A single tryptophan stands out among the side chains of this site on the pneumococcal vaccine antigen A homolog, a surface of helices and loops with many acidic residues. The binder is a helical minibinder of 74 residues. All structures and binding effects described here are computed, not measured.

Target sequence: MFRLLKRACSFLLLFVIYQSFVIHHNVQRVLAYKPMVEKTLAENDTKANVDLVLAMIYTETKGGEADVMQSSESSSGQKNSITDSQASIEHGVNLLSHNLALAEEAGVDSWTAVQAYNFGTAYIDYIAEHGGQNTVDLATTYSKTVVAPSLGNTSGQTYFYYHPLALISGGKLYKNGGNIYYSREVHFNLYLIELMSLF

Starting binder sequence: MRDYDLTPEERRIIARYIELRRIVRRGGRSPAADAAREESAQLRKQYPFLIQAISTAAELDDDGDPRLARYVKQ

This is the structural model for those sequences.
Amino acid sequence: MFRLLKRACSFLLLFVIYQSFVIHHNVQRVLAYKPMVEKTLAENDTKANVDLVLAMIYTETKGGEADVMQSSESSSGQKNSITDSQASIEHGVNLLSHNLALAEEAGVDSWTAVQAYNFGTAYIDYIAEHGGQNTVDLATTYSKTVVAPSLGNTSGQTYFYYHPLALISGGKLYKNGGNIYYSREVHFNLYLIELMSLF
Amino acid sequence: MRDYDLTPEERRIIARYIELRRIVRRGGRSPAADAAREESAQLRKQYPFLIQAISTAAELDDDGDPRLARYVKQ
Repeated sequence: MFRLLKRACSFLLLFVIYQSFVIHHNVQRVLAYKPMVEKTLAENDTKANVDLVLAMIYTETKGGEADVMQSSESSSGQKNSITDSQASIEHGVNLLSHNLALAEEAGVDSWTAVQAYNFGTAYIDYIAEHGGQNTVDLATTYSKTVVAPSLGNTSGQTYFYYHPLALISGGKLYKNGGNIYYSREVHFNLYLIELMSLF
Repeated sequence: MRDYDLTPEERRIIARYIELRRIVRRGGRSPAADAAREESAQLRKQYPFLIQAISTAAELDDDGDPRLARYVKQ
């Protein structure tokens, strides 16, 4: 029994070390975009900040795709990843900055603007009209009644979403309903990058 | 999070911006909130070199994060 407990603890330790190494690698890959992000922000009238944009790159792709911010227009099959990544960041920053400007105008917080990157810009007015707080309950209702139906899911069909933040809340998303946890994932990854940049 | 070397004047400007943001959040479409939106826009135009610090401070204020003090406290 004692030897089996030691073996289980050893596997857990090795798993934790491996996961820490993978996370550190992904963070370093995202941080390599920092100069490009800083240049884009300096060249544009933007309400975004560099740490938030890097957290979104991590959330979208972990820096591992040409369309690093999943901003779509730059992903049309271009082979030059640096050109595609620059275009992806420019478009993504413009969309995020537009959402942040609308959120400030509407008197809602920046996390509503981040959620709207996934749900679409209309989410900002929805939150402003429903108490001004980007809650999981409001995001769930919007995903079910607006986002999913607009993409053909009128039956309320769901699927299981294996993410630690989602599992605490039931672990399901609506098919074609976007990601109701998106802003919380970005928020978590903001702190994750901050922590992992110390090593 | 970026550590900014902010002067007392720069902190006062950021503190004013944060106050204006809070007025907008409380005031909806009131005349006071509309005036606050206009002043916020003017501060961003007048102090473009503070845009990154303002954006970070706004995020910290949204979170109720005590690190906001680094940006606004004299």

Every mutation is in the binder. Each variant is compared with the parent, the best design so far, which is initially the starting sequence.

Problem. What happens when R37K in helix 2 is combined with D65N in a loop?

Solution. The pair is predicted to destabilize the complex greatly, and no reliable binding pose emerges. Binder Arg37 packs against target Glu105, forms a salt bridge with it and hydrogen-bonds to its backbone, whereas binder Asp65 only grazes target Tyr191. Lysine keeps the charge but may not reproduce arginine's spread of hydrogen bonds, although neither mutation is tested alone.

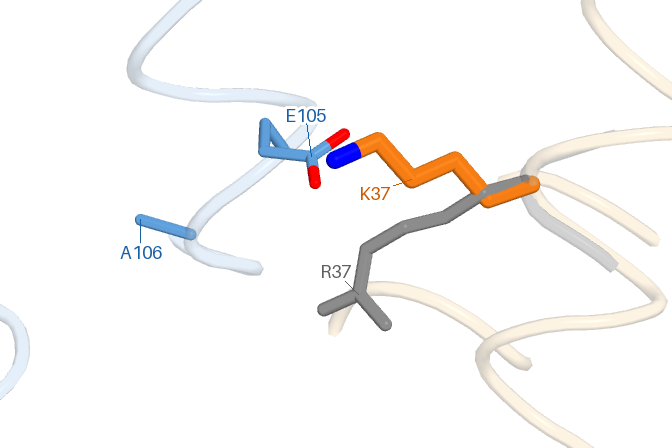
R37K is laid onto the parent's pose, with the old side chain gray, the new one orange and target Glu105 and Ala106 blue. In every panel, a dashed line is a polar contact in that particular model; the text counts only contacts that most of the models share.

Problem. How do V24R and R25T, neighbors in helix 1, fare?

Solution. The variant scores below the parent, with its placement uncertain. Binder Arg25 rests against target Gly107 and Asp109, while binder Val24 brushes target Glu104, Glu105 and Gly107. Moving an arginine one step along a helix points it elsewhere, so the new one probably cannot replace the old.

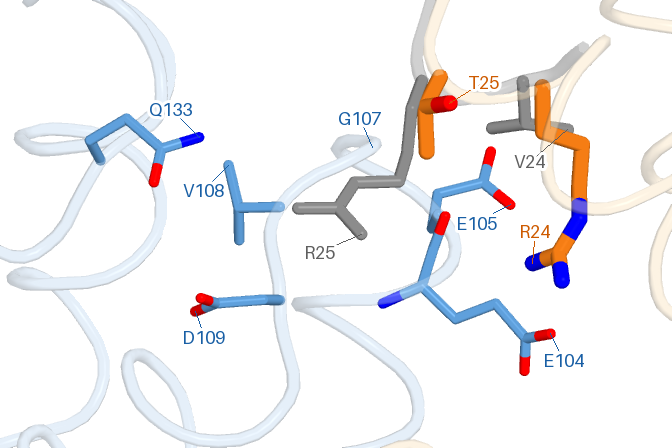
V24R and R25T are overlaid on the parent's pose near target Glu104, Glu105, Gly107 and Asp109.

Problem. What does I51R do in helix 3?

Solution. It is expected to hurt badly. Binder Ile51 makes only slight contact with target Thr46, and the arginine variant has no dependable pose. A compact hydrophobic side chain becomes long and charged, but so small a contact does not explain the result.

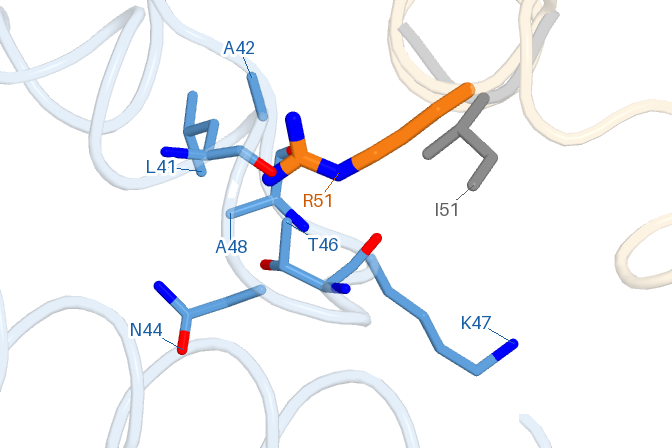
I51R is overlaid on the parent's pose near target Leu41, Asn44 and Thr46.

Problem. How does R25N in helix 1 combine with S55Y in helix 3?

Solution. The combination is computed to be very unfavorable, leaving the docking unresolved. Binder Ser55 hydrogen-bonds to target Asn49 and the backbone of target Lys47, where a tyrosine ring may not fit. Asparagine may also be too short to reach target Gly107 and Asp109 as binder Arg25 does.

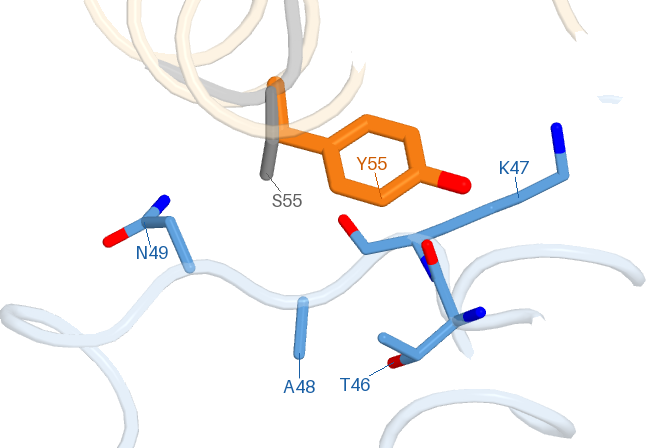
S55Y is placed on the parent's pose beside target Lys47, Ala48 and Asn49.

Problem. What follows from Y17F in helix 1 and Q52S in helix 3?

Solution. This variant scores far below the parent and has no convincing pose. Phenylalanine lacks the hydroxyl that binder Tyr17 offers to target Glu104. Serine probably cannot reach the backbone of target Ala48 and Val50, to which binder Gln52 hydrogen-bonds. Either loss could matter.

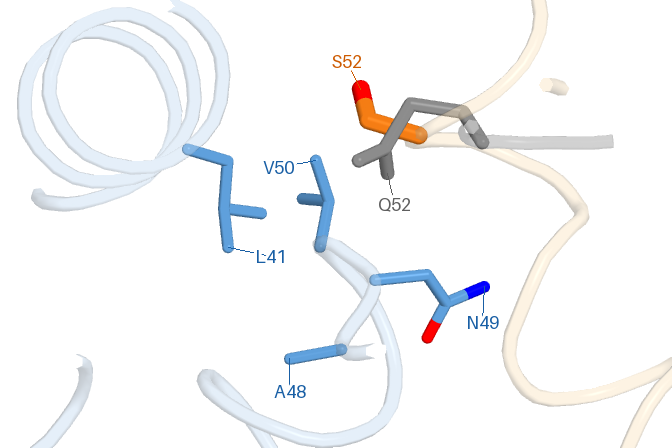
Q52S is shown with target Leu41, Ala48, Asn49 and Val50.

Problem. What is the effect of the loop mutation R29M?

Solution. It is predicted to destabilize the complex severely. Binder Arg29 forms a salt bridge with target Glu105, which the long but neutral methionine cannot make. The pose becomes uncertain, suggesting that positive charge here helps position this parent.

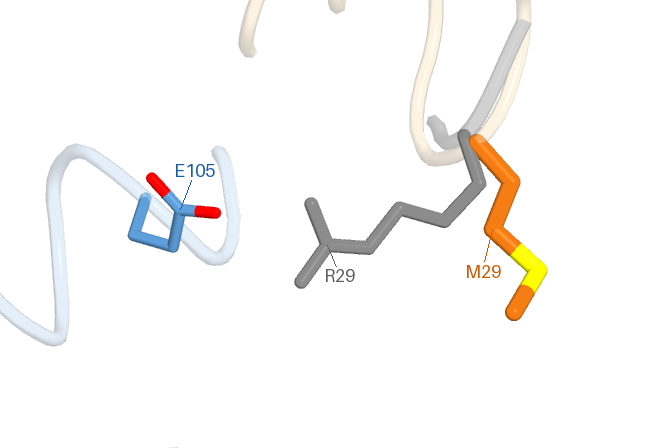
R29M is overlaid on the parent's pose beside target Glu105.

Problem. Where does a variant with E39Q in helix 2 and V72R near the C-terminus stand?

Solution. It scores far below the parent. Neither binder Glu39 nor Val72 touches the target steadily, yet the variant cannot be placed reliably. Both mutations make the binder more positive, but the contacts offer no explanation.

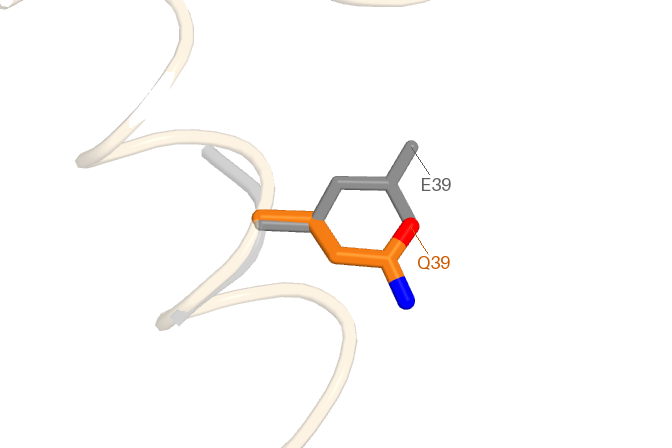
E39Q is laid onto the parent's pose, with no target residue close enough to draw.

Problem. What do R21K in helix 1 and I54M in helix 3 do together?

Solution. They are expected to hurt greatly, and no clear binding arrangement remains. Binder Arg21 lightly touches target Glu104, Val108 and Ser110, while binder Ile54 has no lasting target contact. Shorter reach or altered packing within the binder might be responsible, but these contacts do not settle it.

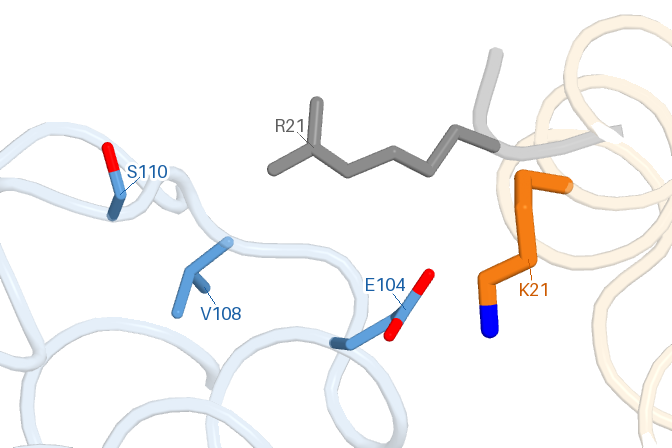
R21K is placed on the parent's pose near target Glu104, Val108 and Ser110.

Problem. How does D63Y in helix 3 fare?

Solution. It is computed to be unfavorable, and the pose is in doubt. Binder Asp63 hydrogen-bonds to target Trp111 and His187. A small carboxylate suits the ring NH groups of these residues, and bulky, neutral tyrosine probably cannot match its geometry.

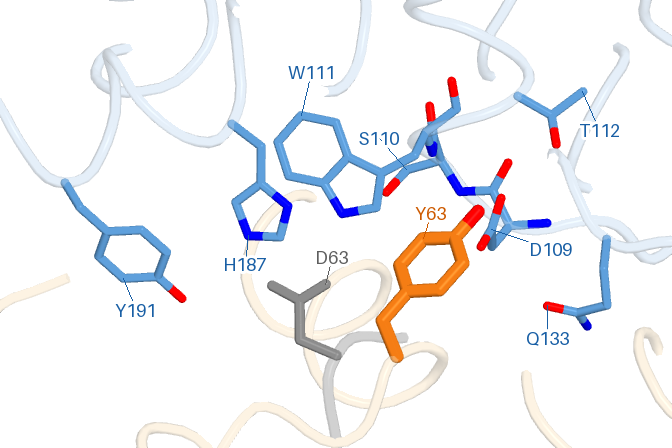
D63Y is overlaid on the parent's pose near target Trp111, His187 and Tyr191.

Problem. What about D63G, paired with R2V at the N-terminus?

Solution. The pair is predicted to destabilize the complex strongly, with no trustworthy pose. Glycine has no side chain to bond with target Trp111 and His187, and it may loosen helix 3. Binder Arg2 only skims target Glu38 and Asp51, although losing its charge could contribute.

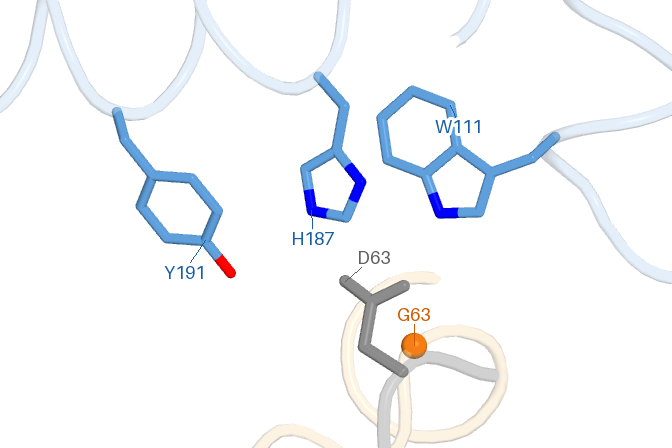
D63G is shown with target Trp111, His187 and Tyr191.

Problem. What results from P8D in helix 1 and Q52N in helix 3?

Solution. The variant scores far below the parent, and its docking is unclear. Binder Pro8 has no steady partner on the target. Asparagine keeps the amide of binder Gln52 but is one carbon shorter, which may strain the hydrogen bonds to the backbone of target Ala48 and Val50.

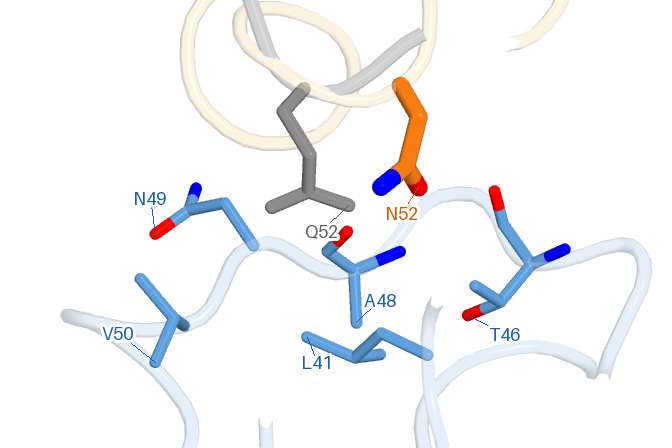
Q52N is laid onto the parent's pose near target Thr46, Ala48, Asn49 and Val50.

Problem. What if Q52N comes instead with A58P, also in helix 3?

Solution. This is computed to be highly unfavorable, again without a settled pose. Binder Ala58 makes no regular target contact, but proline could distort a helix that carries much of the interface. Its effect cannot be separated from that of the shortened amide.

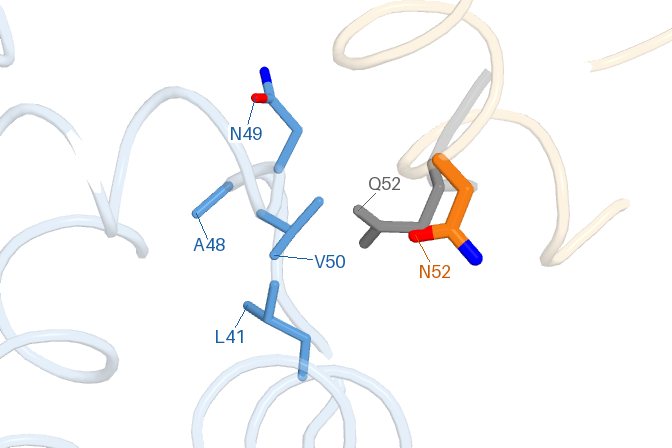
Q52N is overlaid on the parent's pose beside target Leu41, Ala48, Asn49 and Val50.

Problem. How does the loop mutation G28P combine with I51R in helix 3?

Solution. The pair is predicted to stabilize the complex greatly, and this variant becomes the parent. Binder Pro28 lies against target Ala106, where glycine has no steady contact. Binder Arg51 trades isoleucine's light touch on target Thr46 for packing and a salt bridge with target Asp45. Some binder contacts with target Gly107 and Asn49 are lost. Since I51R alone is expected to hurt, the gain apparently depends on G28P, either by itself or in partnership. Proline may stiffen the loop and steady a pose in which the arginine finds its partner.

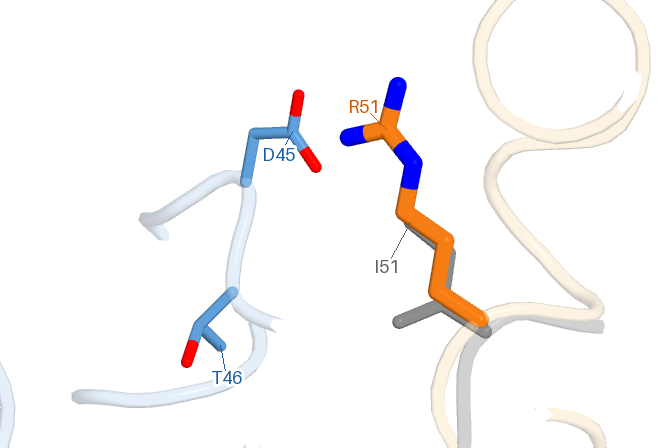
I51R is shown with target Asp45 and Thr46.

Problem. What does K73A do in the C-terminal tail?

Solution. It is expected to help and is carried forward. Neither lysine nor alanine contacts the target steadily, so the effect appears indirect and its cause is unclear. Elsewhere, binder Arg25 again meets target Gly107, while binder Gln52 regains its packing and binder Ser55 its hydrogen bond with target Asn49.

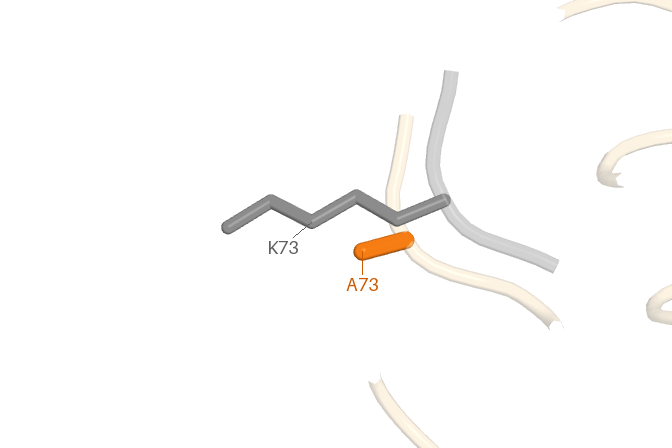
K73A is shown with no target residue near enough to draw.

Problem. How do R2P at the N-terminus and E59F in helix 3 fare?

Solution. The variant scores above the parent and replaces it. Binder Glu59 hydrogen-bonds to target Asn49 and leans on target Trp111. Phenylalanine gives up that bond but nestles among target Leu52, Leu100, Ser110, Trp111 and Val114, a largely hydrophobic patch that plausibly suits a ring better than a charge. Binder position 2 grazes target Asp51 before and after, and binder Tyr17 loses a hydrogen bond to target Lys47. The new packing is suggestive, but this variant cannot divide the credit.

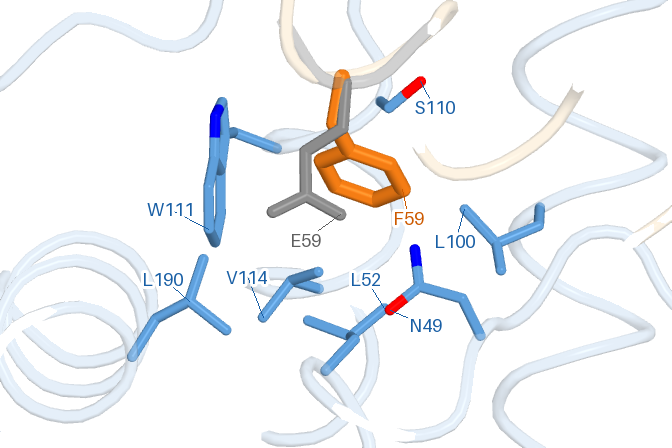
E59F is shown among target Asn49, Leu52, Leu100, Ser110, Trp111 and Val114.

Problem. What follows from P28L in the loop and D62T in helix 3?

Solution. Together they are computed to be very unfavorable, and the binder has no reliable placement. Binder Pro28 contacts target Ala106, and leucine would relax its backbone constraint. Binder Asp62 hydrogen-bonds to both the backbone and side chain of target Ser110, which neutral, branched threonine may fail to do. Either change could be responsible.

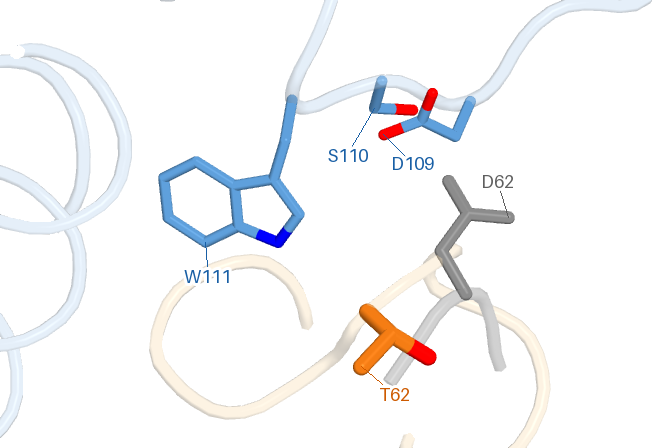
D62T is placed on the parent's pose beside target Asp109, Ser110 and Trp111.

Problem. What do Q52N and F59L, both in helix 3, do together?

Solution. They are expected to hurt, so the parent stays. Binder Asn52 still bonds to the backbone of target Val50 but loses target Ala48 and Asn49. Of phenylalanine's partners, binder Leu59 keeps only target Trp111. Other contacts with target Glu104, Gly107 and Asn49 also disappear. Both smaller side chains seem to fall short, although their shares of the loss are unknown.

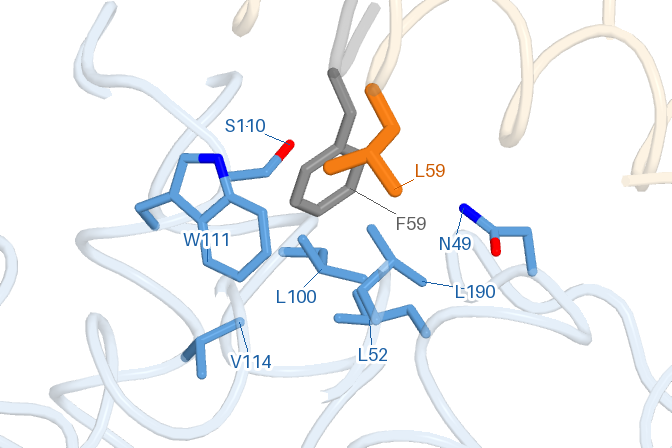
F59L is shown with target Leu52, Leu100, Trp111 and Val114.

Problem. How does F59Q fare by itself?

Solution. It scores below the parent. Binder Gln59 retains only target Trp111 from the patch. New hydrogen bonds link binder Tyr17 to target Lys47 and binder Asp63 to target Tyr191, but binder Arg21 loses target Ser110, and binder Gln52 loses target Asn49 and Val50. This single mutation supports the inference that an aromatic ring fills the patch better than a polar amide.

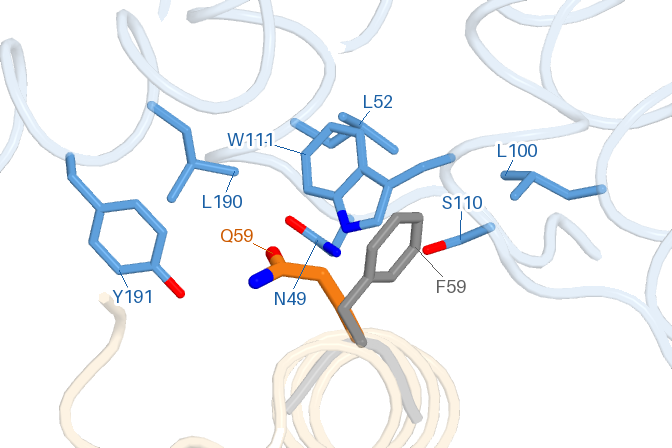
F59Q is shown with target Leu52, Leu100, Ser110, Trp111 and Tyr191.

The best design carries R2P, G28P, I51R, E59F and K73A. It scores far above the start, and its interface is predicted with confidence.

Final binder sequence: MPDYDLTPEERRIIARYIELRRIVRRGPRSPAADAAREESAQLRKQYPFLRQAISTAAFLDDDGDPRLARYVAQ

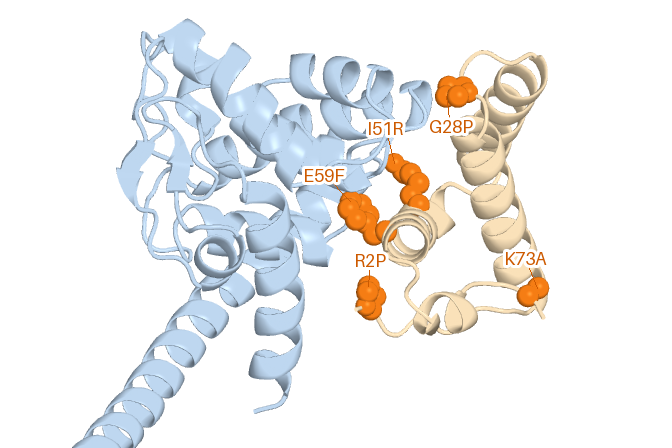
The final complex shows the target in pale blue and the binder in pale orange, with side chains that differ from the start as orange spheres.

The predictions favor a binder with a hydrophobic anchor amid well-placed polar groups. Binder position 59 does best with phenylalanine against target Leu52, Leu100, Trp111 and Val114. Nearby, small carboxylates are favored: binder Asp62 for target Ser110, and binder Asp63 for target Trp111 and His187. The target loop from Lys47 to Asn49 appears to want the full reach of binder Gln52 and the small hydroxyl of binder Ser55.

Around these, the models favor arginines facing the target's acids: binder Arg37 at target Glu105, binder Arg44 and Arg51 at target Asp45, and binder Arg67 at target Glu194. Binder Tyr17 and Arg21 meet target Glu104, and binder Arg25 meets target Asp109. Binder Arg51 is favorable only when tried alongside Pro28, which rests on target Ala106, and binder Arg29 is worth keeping on the evidence of the starting design. The predictions argue against shortening the hydrogen-bonding side chains, adding bulk at binder positions 55 or 63, and putting proline or glycine into helix 3, although much of that evidence comes from paired mutations.